# A nanobody against A3DCH1, edit by edit

The starting design is a 119-residue nanobody that rests all three CDRs, and part of its framework, on the strands and loops of its target, the protein with UniProt accession A3DCH1.

Target: NDLLYERTFDEGLCFPWHTCEDSGGKCDFAVVDVPGEPGNKAFRLTVIDKGQNKWSVQMRHRGITLEQGHTYTVRFTIWSDKSCRVYAKIGQMGEPYTEYWNNNWNPFNLTPGQKLTVEQNFTMNYPTDDTCEFTFHLGGELAAGTPYYVYLDDVSLYDP

Starting design: QLQLVESGGGLVQPGGSLRLSCEASGFTFSDYSMYWYRQAPGKQRELVALISSSGSKVYADSVKGRFTISRDNAKNTVYLQMNSLRPEDTAIYYCAKNRSTQFGTEEYWGKGTPVTVSS

This is the structural model for those sequences.
Amino acid sequence: NDLLYERTFDEGLCFPWHTCEDSGGKCDFAVVDVPGEPGNKAFRLTVIDKGQNKWSVQMRHRGITLEQGHTYTVRFTIWSDKSCRVYAKIGQMGEPYTEYWNNNWNPFNLTPGQKLTVEQNFTMNYPTDDTCEFTFHLGGELAAGTPYYVYLDDVSLYDP
Amino acid sequence: QLQLVESGGGLVQPGGSLRLSCEASGFTFSDYSMYWYRQAPGKQRELVALISSSGSKVYADSVKGRFTISRDNAKNTVYLQMNSLRPEDTAIYYCAKNRSTQFGTEEYWGKGTPVTVSS
Repeated sequence: NDLLYERTFDEGLCFPWHTCEDSGGKCDFAVVDVPGEPGNKAFRLTVIDKGQNKWSVQMRHRGITLEQGHTYTVRFTIWSDKSCRVYAKIGQMGEPYTEYWNNNWNPFNLTPGQKLTVEQNFTMNYPTDDTCEFTFHLGGELAAGTPYYVYLDDVSLYDP
Repeated sequence: QLQLVESGGGLVQPGGSLRLSCEASGFTFSDYSMYWYRQAPGKQRELVALISSSGSKVYADSVKGRFTISRDNAKNTVYLQMNSLRPEDTAIYYCAKNRSTQFGTEEYWGKGTPVTVSS
């Protein structure tokens, strides 16, 4: 079973994926065709202003419950037209912002012209938490020279 | 300081229409995505619609085709036009924006405006 409501964007829909703009961060979004892949669409975020903080520009999916003792597979394809970093995490939407998966606290590096496909497992060792989100932070020191695009596709949070 | 004030809620019959407004102050309105959420009695707050600072829009499936979000940056106001209302749309409707915290963002909420759809 997949915990994400919207995973492929192929119907041109993105709900519940949405953006966050804060502390000077500015971005926009669209669902766009992926060149050379008939029928495939992706969520495209436009980073317009990086803002002050890593979290000042986000794309995120809320409404996630992680159940204690379950092992999840997280998977996504992400790319950009500029060299930038993205900090991806699955964790609490608010205080204390516990992060249950975050690639061992390391941002991903994106290189223009190269799609990055990530697939990792993690086990939920904390009590069941229904306040979770899957989010990508793109602001502040993570950003490249604006404006530029970051694309997300084939995103999954799978519970076998 | 930071203020979001919703208005336009009320009692309406099924099939009717309402227009909600949210007047914002205390921040540069044109720089922010604005959200409408709703909370029905005994349920969790749910996202209804979002409009980005550039005007792009997202709608929950349950309201798509019936509700329209819009903004007027000159008036610091976001709107939710609600058509073809159904009893399941009964809820308190909240305007929201992101607000930075020490470690991330949270949503700042208005006080809400109640909407009741019943015959």

CDR1 lies by the target's H18, E21 and K26, while CDR2 covers D28 and F29. CDR3 reaches across the target's D22, W55, R60 and Y97, and the framework meets Y5 and F15. Numbering is sequential along each chain and follows no antibody scheme. All structures and outcomes here are model predictions, unverified by experiment.

## The end of CDR2 and the base of CDR3

The first variant changes V to Y at position 58, where the valine rests against the target's F15 and F29. Once this edit is made, the binder is predicted to grip about as tightly as the starting design. The model gives no reliable placement for the variant, so contacts cannot explain the tie. The valine stays.

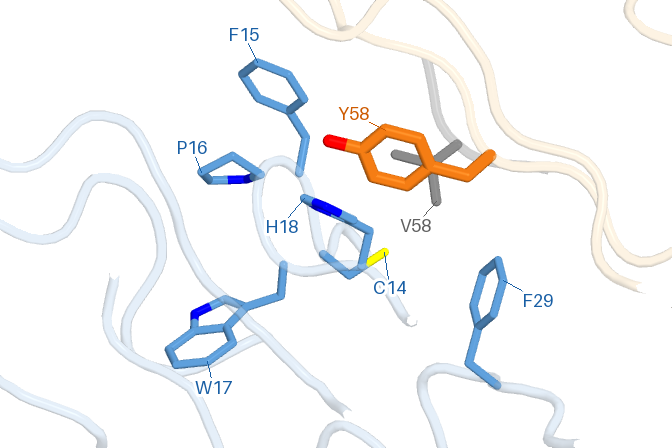
V to Y at position 58 near the target's F15, W17 and F29, with the old side chain gray, the new one orange and target residues blue. These views use one predicted model apiece and draw its polar contacts as dashes; the text follows the consensus of the predictions, so the two can differ.

Next comes N to H at position 98, in CDR3, where the asparagine touches the target's C20 and hydrogen-bonds to R60. After this edit, the binder is predicted to bind more loosely. Its pose is uncertain, though a bulkier ring may fit poorly beside the arginine. The edit is dropped.

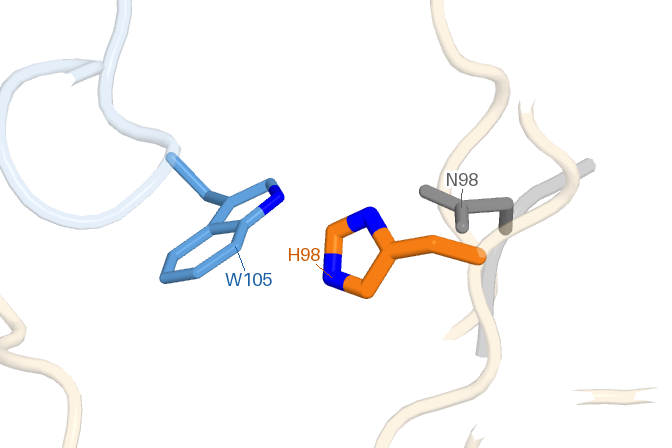
N to H at position 98, with the old binder overlaid on the new pose and the target's W105 drawn.

Another variant changes N to D at position 98, replacing that same asparagine by the target's C20 and R60. This leaves the nanobody a far stronger predicted binder, and it becomes the best design so far. D98 keeps the C20 contact and forms a salt bridge with R60, while the binder's E107 gives up its own bridge to that arginine. Aspartate is nearly the same shape as asparagine, so the gain probably comes from adding a complementary charge without adding bulk.

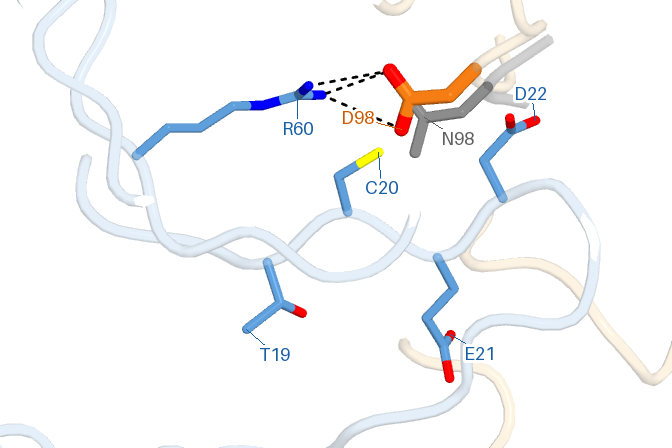
N to D at position 98, with the target's C20 and R60.

## The serines of CDR2 and CDR3

With D98 carried forward, a variant pairs S to W at position 56 with K to I at position 57. The serine hydrogen-bonds to the target's D28 and leans on F29, which the lysine only grazes. With these edits, the binder likely ranks far below the best design so far. No dependable pose emerges. I suspect the trade of a small hydrogen-bonding group for a large indole, but the two edits cannot be separated, and neither is kept.

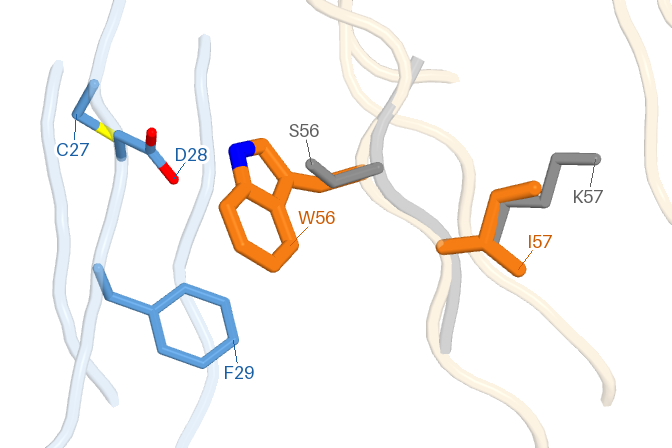
S to W at position 56 and K to I at position 57 by the target's D28 and F29, with the old binder overlaid on the new pose.

In CDR3, S to A at position 100 alters a residue that hydrogen-bonds to the target's D22 and W55, with a further bond from its backbone to D22. Once this edit is made, the binder is expected to grip far more loosely than the best design so far. The new contacts are uncertain, but alanine lacks only the hydroxyl, which suggests that this group helps anchor the loop. The serine stays.

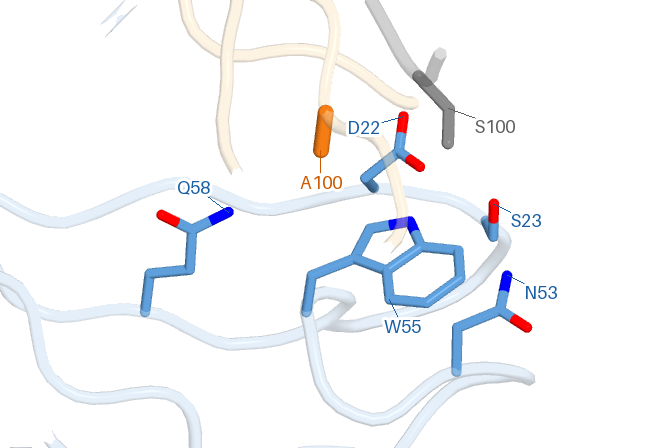
S to A at position 100, with the target's D22, S23 and W55.

Back in CDR2, S to F at position 52 replaces another hydrogen-bond partner of the target's D28. After this edit, the binder is predicted to bind much more loosely, and S52 is retained. The model cannot place this variant with confidence. Phenylalanine has no hydroxyl to offer the carboxylate, and its ring may also crowd the site.

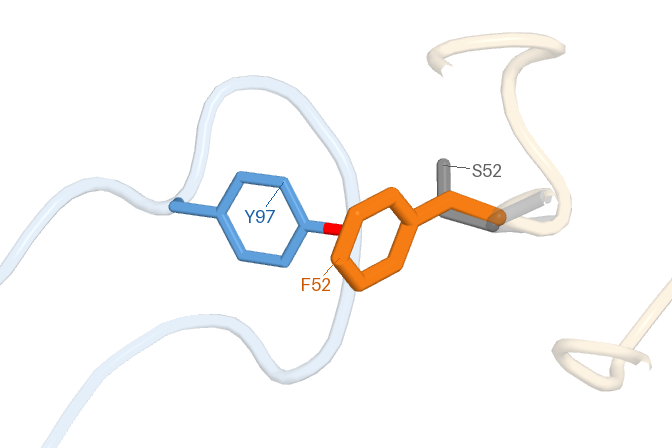
S to F at position 52, with the old binder overlaid on the new pose and the target's Y97 drawn.

## The target's aromatic patch

The next variant combines L to F at position 50 with K to T at position 57. The leucine lies against the target's H18 and F29, and the lysine skims F29. The pair leaves the nanobody a much stronger predicted binder, and both edits join D98 in the best design so far.

F50 keeps the leucine's contacts and adds the target's T19, while T57 remains peripheral. Elsewhere, the binder's K64 settles against the target's L13, and the binder's S33 and S100 lose some hydrogen bonding. A ring that fills the aromatic patch more fully is a plausible explanation, although neither edit is tested alone.

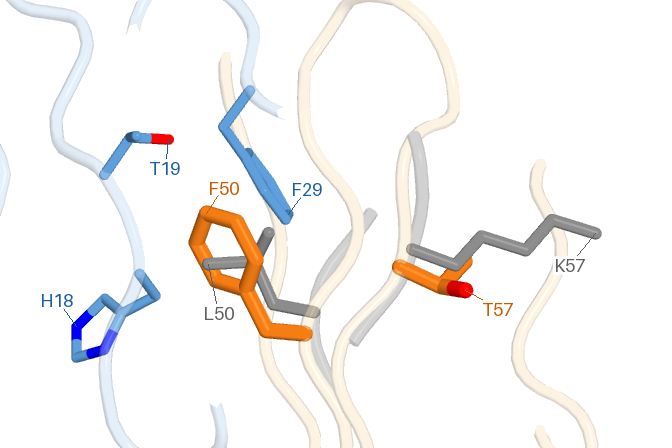
L to F at position 50 and K to T at position 57, with the target's H18, T19 and F29.

Now V to S at position 58 comes with Q to M at position 102. The valine here touches the target's C14, F15 and F29, whereas the glutamine only brushes W55. With these edits, the binder likely ranks below the best design so far, so both are dropped. S58 still reaches F15 and F29 but loses C14, the binder's K64 leaves L13, and M102 hardly engages W55. Thinner packing at position 58 may be responsible, though the methionine could contribute.

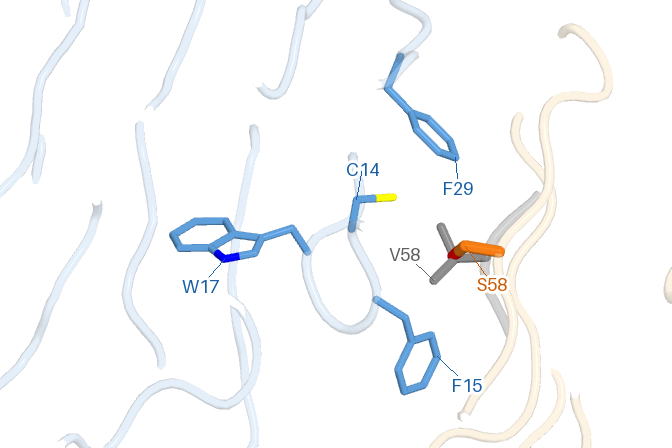
V to S at position 58, with the target's C14, F15 and F29.

Another pair is F to S at position 50 and V to N at position 58. Between them, the old residues cover the target's C14, F15, H18, T19 and F29. Once these edits are made, the binder is predicted to grip far more loosely than the best design so far, and neither is kept. S50 scarcely reaches H18. N58 loses C14 but holds F15 and F29 and hydrogen-bonds to the backbone of the target's W17. CDR1 also gains contacts, but these additions apparently cannot repay the lost hydrophobic packing.

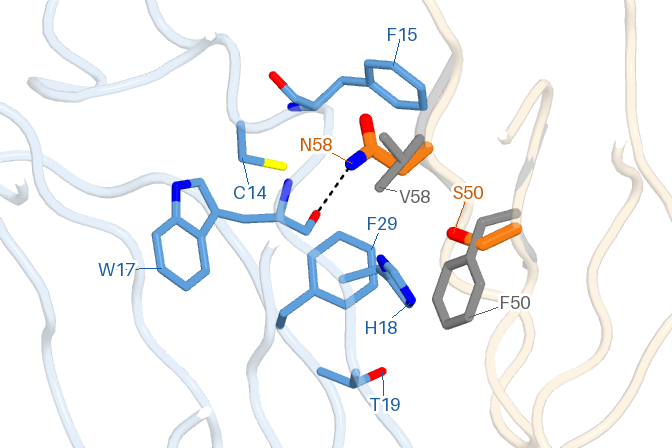
F to S at position 50 and V to N at position 58, with the target's F15, W17, H18 and F29.

## The CDR3 tip and the CDR2 flank

In CDR3, G to Y at position 104 accompanies T to Y at position 105. The glycine backbone hydrogen-bonds to the target's W55, while the threonine touches D22 and bonds through its backbone to Y97. After these edits, the binder is expected to bind far more loosely, and both are discarded. There is no trustworthy pose to inspect, but two large rings may prevent the loop from presenting its backbone as before.

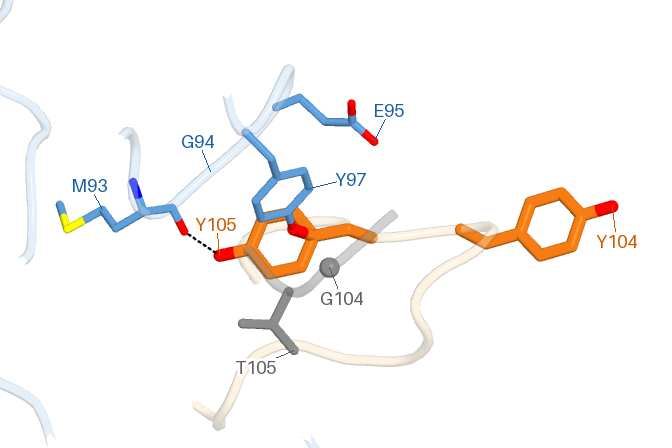
G to Y at position 104 and T to Y at position 105 by the target's M93 and Y97, with the old binder overlaid on the new pose.

The next variant has V to T at position 58 and Q to P at position 102. Again, the valine sits on the target's C14, F15 and F29, and the glutamine grazes W55. These edits leave the nanobody a stronger predicted binder, and both enter the best design so far. T58 stays against F29 and hydrogen-bonds to the backbone of F15, while P102 makes little contact. Threonine keeps the branched shape that serine lacks and adds a hydroxyl, which may suit this site. Proline may also stiffen CDR3, so the credit cannot be assigned to either alone.

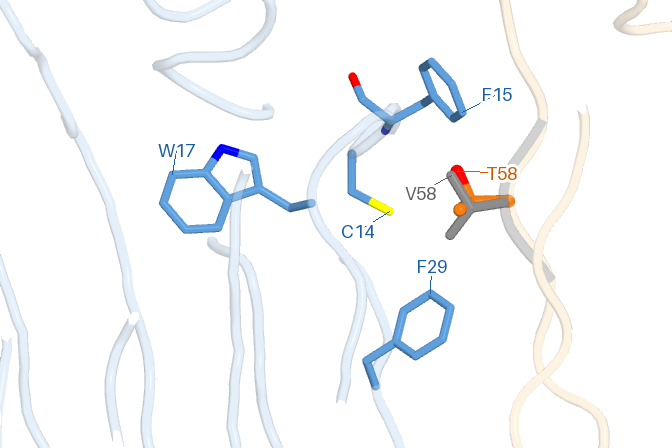
V to T at position 58, with the target's C14, F15 and F29.

Then S to R at position 100 is paired with F to I at position 103. The serine now hydrogen-bonds to the target's D22 and S23, and the phenylalanine lies against Y97. With these edits, the binder likely ranks far below the best design so far, and neither carries forward. Yet R100 forms a salt bridge with D22 and bonds to S23, I103 touches the target's P96 and Y97, and the binder's T105 gains contacts. The contacts do not explain this loss.

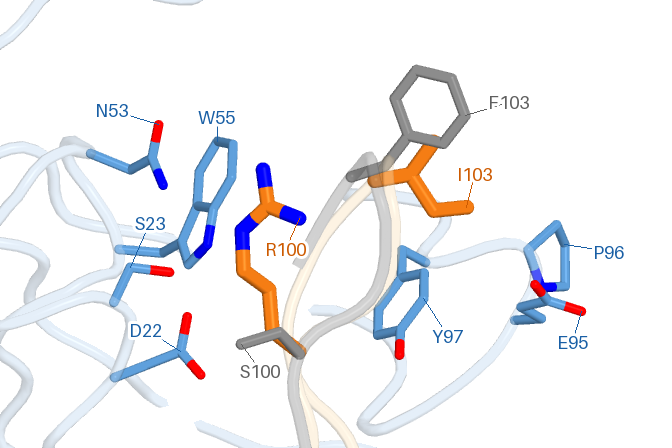
S to R at position 100 and F to I at position 103, with the target's D22, S23, P96 and Y97.

## The CDR2 turn and CDR1

The edit S to E at position 54 replaces a serine resting against the target's D28. Once it is made, the binder is expected to grip about as tightly as the best design so far, so S54 stays. E54 reaches the target's I48 and forms a salt bridge with K26, but it also brings negative charge close to D28. Attraction and repulsion may roughly cancel.

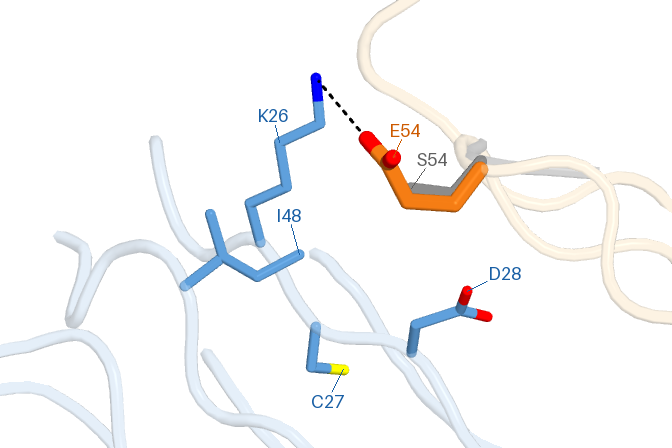
S to E at position 54, with the target's K26, D28 and I48.

A further variant combines Y to L at position 35 with Y to V at position 59. The binder's Y35 touches the target's H18 and hydrogen-bonds to R60, while Y59 only skims F15. After these edits, the binder is predicted to bind about as before, and both tyrosines stay. Neither replacement makes much contact, but the binder's Q44 gains a hydrogen bond to the target's D130, and CDR2 picks up packing against C14 and F29. These may compensate, or the tyrosines may simply contribute little.

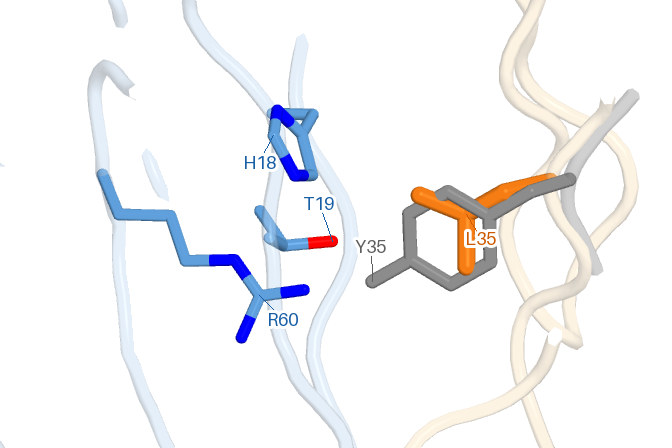
Y to L at position 35, with the target's H18, T19 and R60.

## The whole interface

The best design overall carries L to F at position 50, K to T at position 57, V to T at position 58, N to D at position 98 and Q to P at position 102. It is predicted to bind far better than the starting design, and its interface is modelled with confidence.

Final design: QLQLVESGGGLVQPGGSLRLSCEASGFTFSDYSMYWYRQAPGKQRELVAFISSSGSTTYADSVKGRFTISRDNAKNTVYLQMNSLRPEDTAIYYCAKDRSTPFGTEEYWGKGTPVTVSS

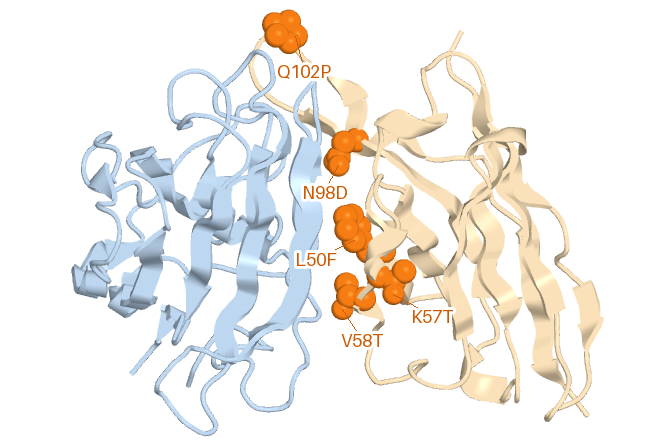
The final complex, with the target pale blue, the binder pale orange and side chains that differ from the start as orange spheres.

The predictions favor a compact acid at binder position 98, facing the target's R60, the only gain traced to a single edit. Over the target's F15, H18 and F29, they favor an aromatic ring at position 50 and a branched threonine at 58, with the caveat that these arrive alongside T57 and P102, respectively. They also favor small hydroxyl side chains facing the target's acids: serine at 52, and probably 56, for D28, and serine at 100 for D22.

The same predictions argue against bulky replacements for those serines, histidine at 98, paired tyrosines at 104 and 105, and small polar residues at 50 and 58 together. Positions 35, 54 and 59 look more tolerant. An added salt bridge is no guarantee of tighter predicted binding: charge seems to help here where it preserves a shape that already fits.